A phenylalanine on one strand of the target sat among hydrophobic side chains of the starting nanobody. That target was a Thoeris anti-defense Tad2 family protein from Ligilactobacillus salivarius.

Target sequence: MYINQAVKKALKSRKGMTRENMDLILFPTSSDFGCILVVPYEKSDIPITSVRWNPKAEDLLADDWKAL

Starting nanobody: QVQLVESGGGLVQPGGSLRLSCAASGFTSSDFSKYDMGWFRQAPGQGLEAVAAIQRNGGQPYYADSVKGRFTISRDNSKNTLYLQMNSLRAEDTAVYYCAALGVRYGSIYYAEFYWGQGTLVTVSS

Computed backbone of the complex, before any changes:
């Protein structure tokens, strides 16, 4: 799906969104945090979080977005 | 299962203060300290706003510009509890406030989930 559809679904589900083969999960917010990044790593560790995801143009134009 | 329960909401006058608490359960005794935590809010007809976030070790917190200097996020890992001190409250702060924990489901490194509380209502009258 396109990013605008994924954001709408992620805001309802509160589970985030990602692209095919993307190694991070994004949680969109209506705030200056923007999208919160969650970087999953080894299953024995908890994820690293950050704020204000910086998209590339390719990310904004992509059609392989999914809501979780 | 992780459970988050917010408390401390209520009716307050503009310029007043409230302290919200979020009690976490379902973690092992050391696991709460390994999660980043946040406060979010939603007013009627508005989107979900991130208010404040604090990293697992009590590091440098993040604040929304609308609350900087008025709100303070903190955590007590010995009590599995997250706090939000809200000072100089304004009518615009009226919302349901949610506690959230950022985690990954065990057994799957491709799923990150936010664990959510049920919310506590803050009403700033006038």

All structures and binding effects described here were computed, and none was measured. Numbering runs sequentially along each chain, without an antibody scheme.

The phenylalanine, target F27, met binder L48, F114 and W116. Elsewhere, binder A50 and Y62 lay against target F33, while binder D36 and R56 hydrogen-bonded to target T49 and the backbone of P47, respectively.

## Variant 1

V104->I/F114->Y underperformed the starting design in silico. In CDR3, V104 had only grazed target P47, whereas F114 had rested on target F27 and V38. The variant could not be placed reliably on the target, and this pairing alone could not separate the mutations.

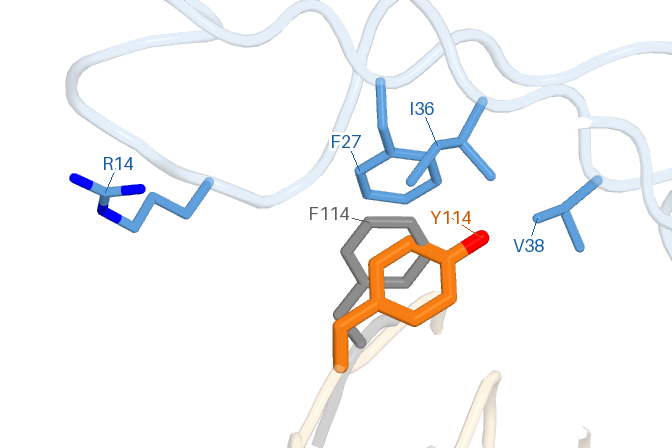
F114->Y with target R14, F27, I36 and V38, showing the old side chain in gray, the new in orange and the target's residues in blue. In every panel, a dashed line is a polar contact in that particular model; a bond that most other predictions lack is treated as absent in the text.

## Variant 2

F114->G was expected to hurt. Glycine removed the ring that had covered target F27 and V38, and no dependable binding geometry emerged, probably because that hydrophobic packing had anchored CDR3.

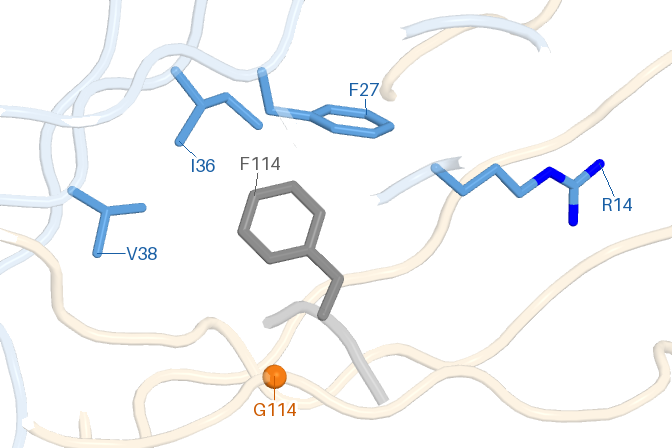
F114->G laid onto the earlier pose, with target R14, F27, I36 and V38.

## Variant 3

With D36->Y/F114->Y, the design underperformed in silico. D36 in CDR1 had hydrogen-bonded to target T49, where a bulky tyrosine may not fit. The modelled complex was too uncertain to check this, and F114 had changed as well.

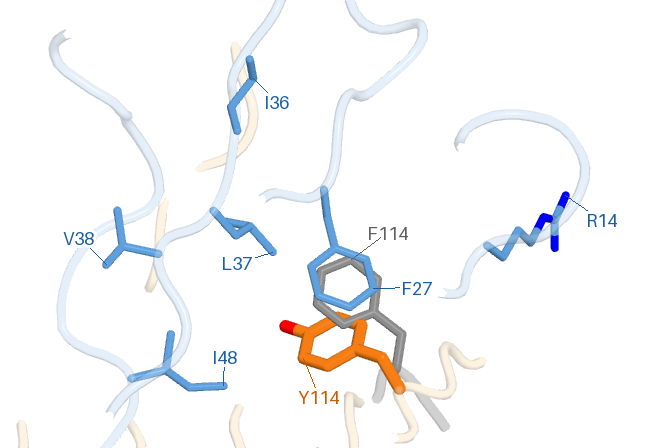
F114->Y among target F27, I36, L37 and V38.

## Variant 4

On its own, F114->Y was expected to hurt. Tyrosine kept the ring yet gave no trustworthy model of the complex. Its hydroxyl may be costly to bury near target F27 and V38, whose side chains cannot hydrogen-bond. This mutation could have sufficed to explain variants 1 and 3.

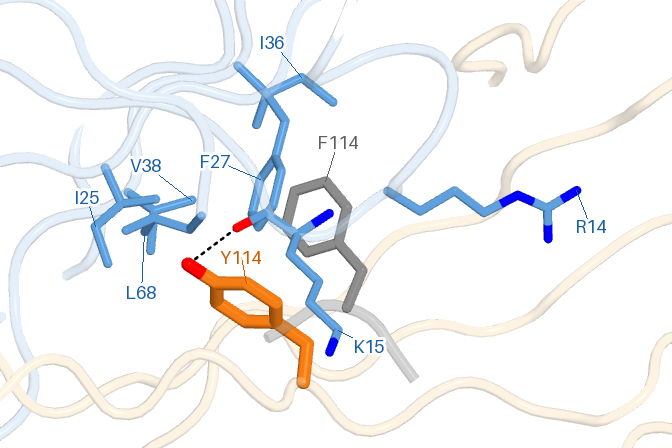
F114->Y beside target K15, I25, F27 and V38.

## Variant 5

Q55->H/L102->W came out about level in silico and was not kept. Q55 in CDR2 had brushed target T49, while histidine bonded to the backbone of target S44 and leaned on I48. In CDR3, L102 had lacked a steady partner, and tryptophan reached target I36 and V38. Other contacts appeared too, but binder D36 lost its hydrogen bond to target T49, possibly offsetting the gains.

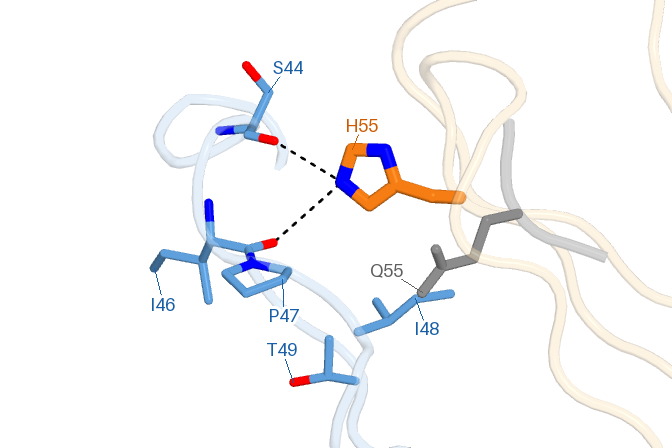
Q55->H with target S44, I48 and T49.

## Variant 6

D36->Q/F114->L underperformed in silico, leaving the binder's placement unclear. Glutamine removed the charge beside target T49, and leucine offered less flat surface to target F27 and V38. Either could have been responsible.

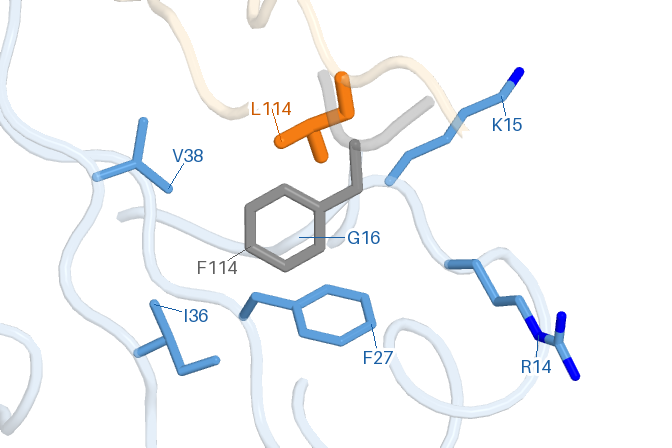
F114->L near target R14, F27, I36 and V38.

## Variant 7

R56->L/I109->W was expected to make little difference and was set aside. Leucine gave up the CDR2 arginine's contacts with target I46 and the P47 backbone. In CDR3, where I109 had made no lasting contact, tryptophan settled against target D23, I25, V39 and P40. The loss and gain may have cancelled.

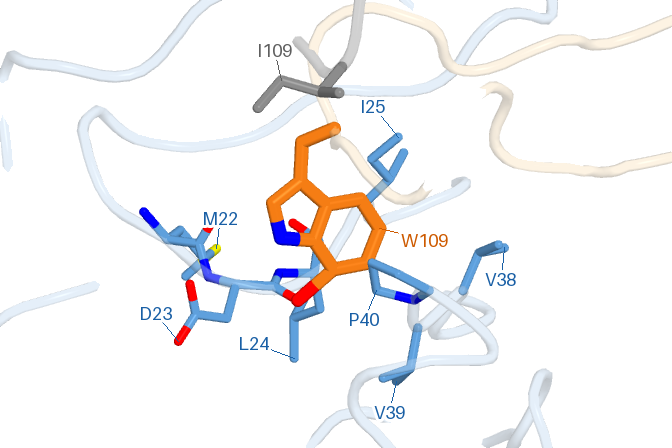
I109->W with target D23, I25, V39 and P40, the old binder laid onto the new pose.

## Variant 8

Y35->A/Y62->F roughly tied with the starting design in silico and was not adopted. Neither residue at CDR1 position 35 engaged the target steadily. In CDR2, F62 preserved the packing on target F33 and V51 and added S50, suggesting that the hydroxyl was dispensable, although binder A50 lost its backbone hydrogen bond to target S31.

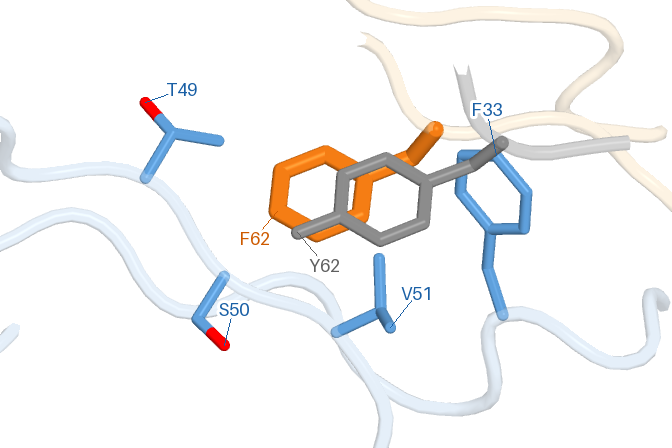
Y62->F with target F33, T49, S50 and V51.

## Variant 9

The pair L102->V/F114->Y was expected to hurt. L102 had had no steady contact to lose, and the new contacts could not be established. Because tyrosine at 114 had underperformed alone, the result said little about valine.

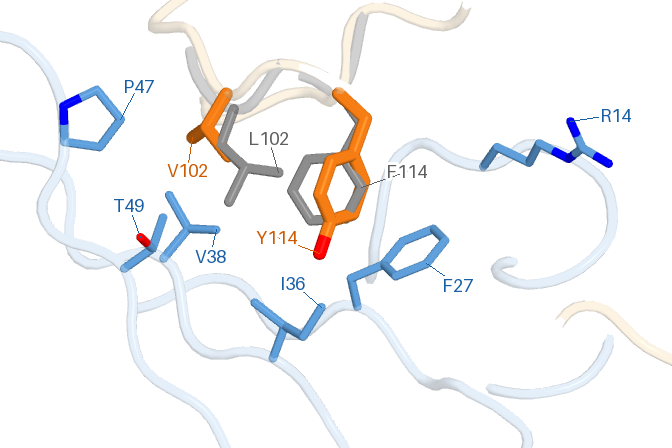
L102->V/F114->Y laid onto the earlier pose, with target F27, V38, P47 and T49.

## Variant 10

D36->K/F114->Y underperformed in silico and yielded no reliable arrangement of the chains. Lysine reversed the charge next to target T49, but any cost was confounded with that of the tyrosine.

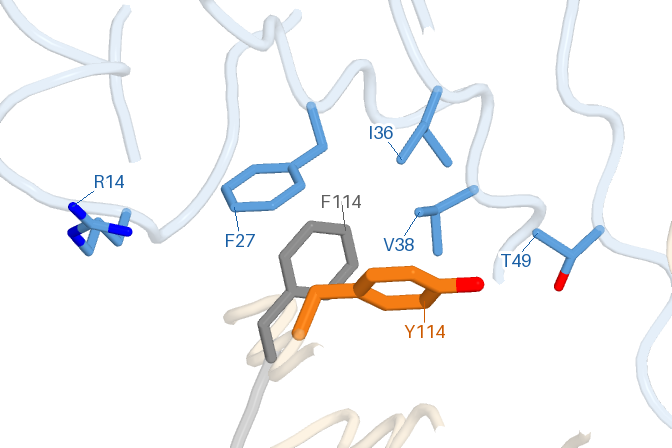
F114->Y with target F27, I36, V38 and T49.

## Variant 11

Combining I109->Y/F114->L was expected to hurt. The binder's position was unresolved. Since position 109 had accepted a large aromatic in variant 7, losing the F114 ring against target F27 and V38 seemed the likelier cause.

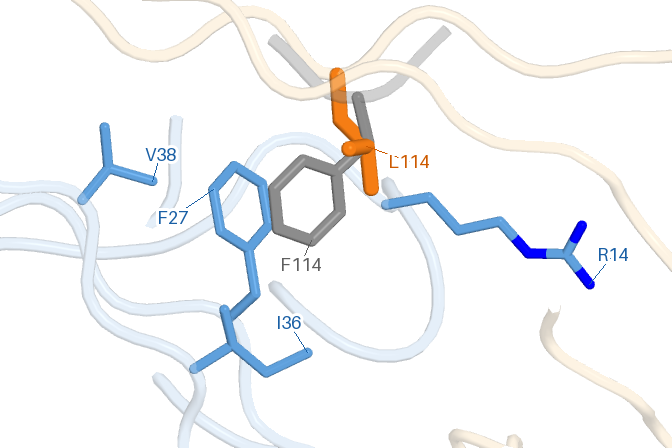
F114->L beside target R14, F27, I36 and V38.

## Variant 12

Y106->G outperformed the starting design in silico and became the working design. This CDR3 tyrosine had only skimmed target K43, and glycine merely skimmed E42, so direct contacts did not explain the gain. Glycine's flexibility may have let the loop settle differently: binder F114 now lay on target K15, I25 and V38, and binder V104 on P40.

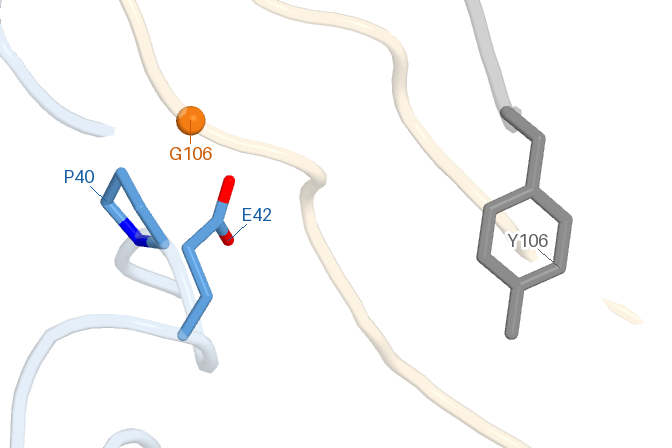
Y106->G with target P40 and E42, the old binder laid onto the new pose.

## Variant 13

F114->E was expected to hurt badly. It replaced the ring lying on target K15, I25 and V38 with a carboxylate, and no credible complex resulted. The cost of burying a charge against nonpolar side chains presumably outweighed any attraction to the lysine.

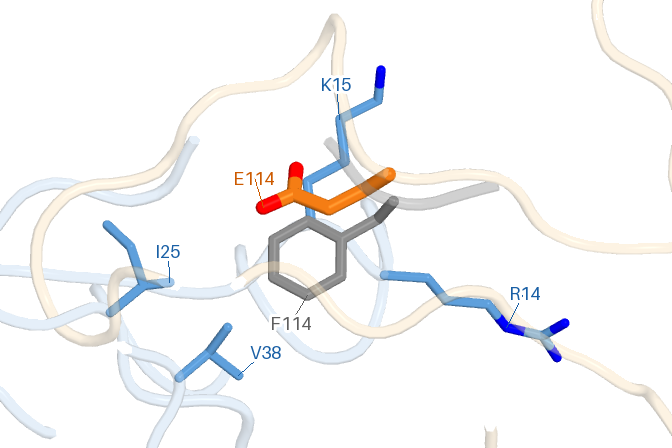
F114->E laid onto the earlier pose, with target R14, K15, I25 and V38.

## Variant 14

Q55->N/L102->H underperformed by a wide margin in silico. In the working design, Q55 touched target P47 and bonded to the T49 backbone, while L102 lightly met target V38 and I48. Asparagine may have been too short, or histidine too polar, but the model was too uncertain to tell.

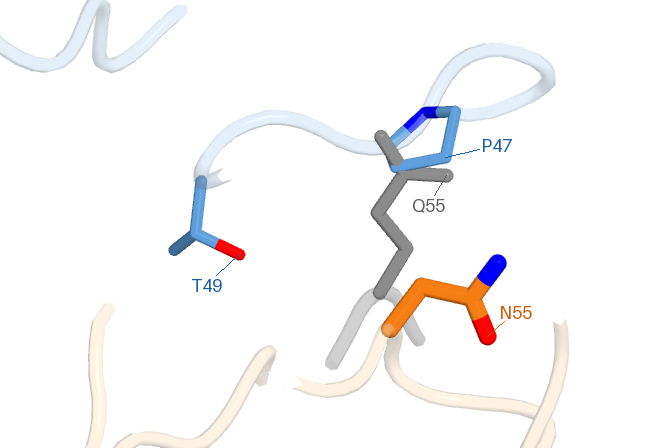
Q55->N with target P47 and T49.

## Variant 15

L102->V/V104->I was expected to help greatly, and both mutations joined the working design. V102 packed against target I48, which leucine had only grazed. I104 kept valine's contact with target P40 and extended to V38. Binder R56 and N57 also gained contacts with target S44 and P47, respectively. The β-branched pair probably fitted this nonpolar surface more closely, though neither mutation was tested alone.

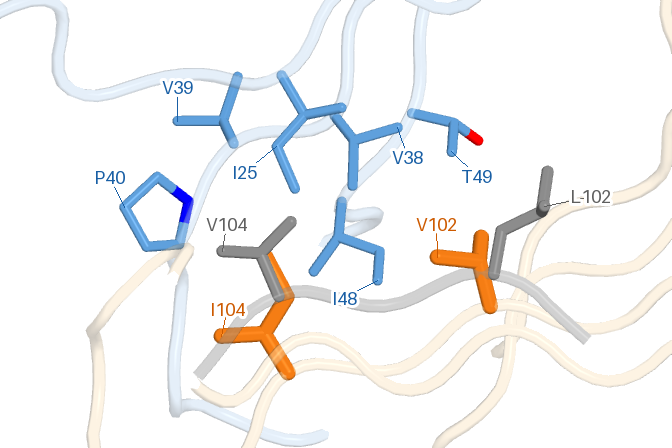
L102->V/V104->I with target V38, P40 and I48.

## Variant 16

R56->H/I109->L underperformed the working design in silico. R56 had been hydrogen-bonding to the backbone of target K43 and I46, whereas histidine simply rested on I46. I109, by now nestled against target T18, L24, I25 and P40, gave way to a leucine that scarcely reached P40. Binder D36 also lost its bond to the target I48 backbone. Any of these losses could have contributed.

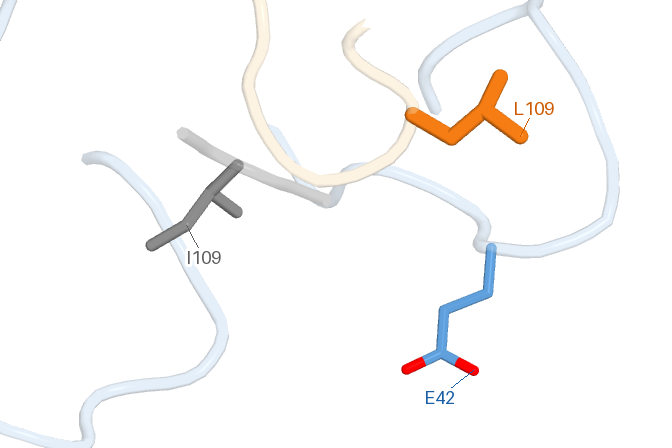
I109->L with target E42, the old binder laid onto the new pose.

## Variant 17

A53->M/Y62->L outperformed the working design in silico and was carried forward. In CDR2, A53 had hardly reached target F33, but methionine spanned F33, I36 and T49. L62 retained tyrosine's contacts with target F33 and V51, and binder V102 picked up target V38. Methionine plausibly filled spare space, although the gain belonged to the pair.

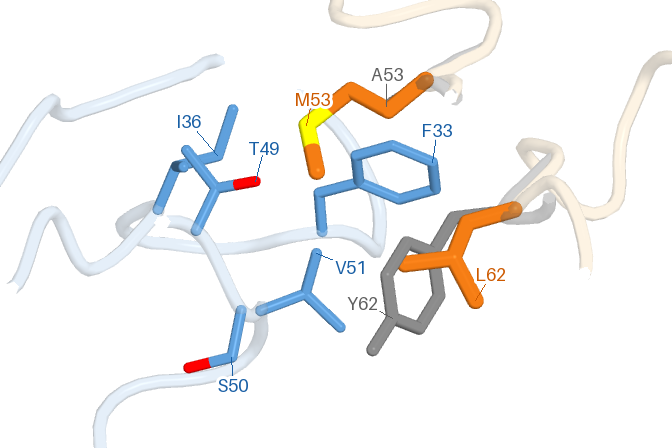
A53->M/Y62->L with target F33, I36, T49 and V51.

## Variant 18

I109->P was expected to hurt. Isoleucine's packing on target T18, L24, I25 and P40 disappeared, and proline found no stable partner. Binder V102 and I104 changed partners too, suggesting that proline's constrained backbone disturbed more of CDR3.

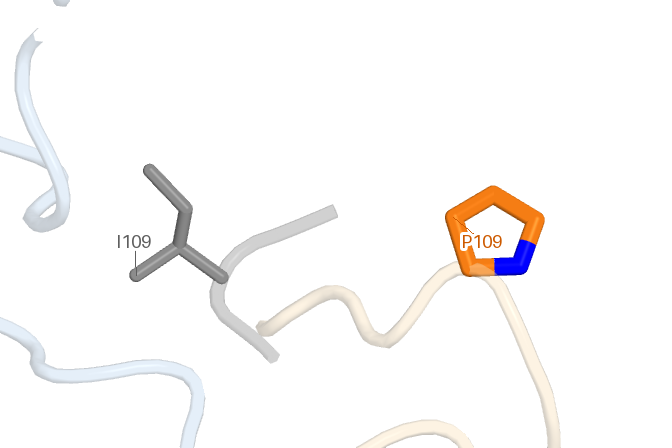
I109->P, the old binder laid onto the new pose, with no target residue near enough to draw.

## Variant 19

In silico, R56->E/S108->H underperformed. R56 had bonded to the backbone of target Y41, K43 and I46, while glutamate only leaned on I46. A carboxylate cannot donate such bonds and may have been repelled by target E42 and D45. In CDR3, histidine lost serine's faint contact with target P40, and binder D36 also lost its bonds to the target backbone, so the cause was not isolated.

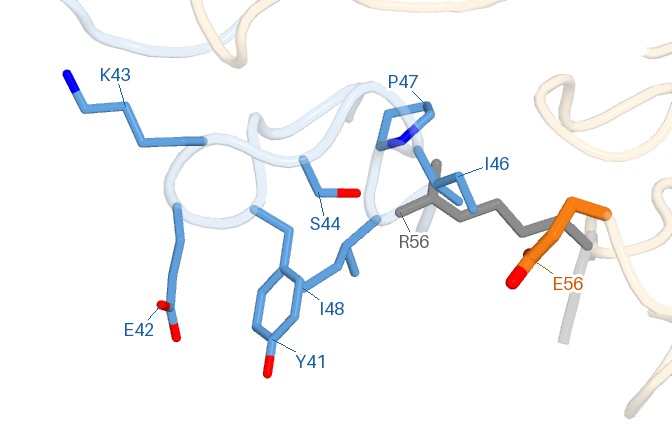
R56->E with target Y41, E42, K43, S44 and I46.

## The resulting design

The best design was variant 17, which carried A53->M/Y62->L/L102->V/V104->I/Y106->G and far outperformed the start in silico, with a confidently predicted interface.

Final sequence: QVQLVESGGGLVQPGGSLRLSCAASGFTSSDFSKYDMGWFRQAPGQGLEAVAMIQRNGGQPLYADSVKGRFTISRDNSKNTLYLQMNSLRAEDTAVYYCAAVGIRGGSIYYAEFYWGQGTLVTVSS

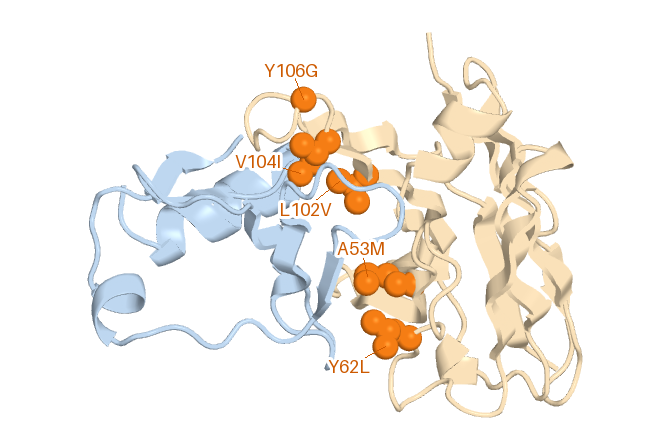
The final complex, with the target pale blue, the binder pale orange and side chains that differ from the start as orange spheres.

The predictions favored hydrophobic cover for the target's strands. That meant keeping binder F114, finally against target K15 and I25, since glycine, tyrosine and glutamate each underperformed there alone. In the rest of CDR3, they favored β-branched V102 and I104 over target V38, P40 and I48, isoleucine rather than proline at 109 beside target L24 and I25, and glycine at 106. Around target F33, they favored binder M53 paired with L62. Framework F40, L48 and W116 surrounded target F27 but were never varied.

Along target Y41 to T49, the predictions favored side chains able to hydrogen-bond to the backbone, supplied by binder D36, Q55 and R56. These were only mutated in pairs, so the case for each is less direct. The clearest things to avoid were removing or adding polarity to the F114 ring and putting proline at 109, followed more tentatively by charge reversal at 36 or 56.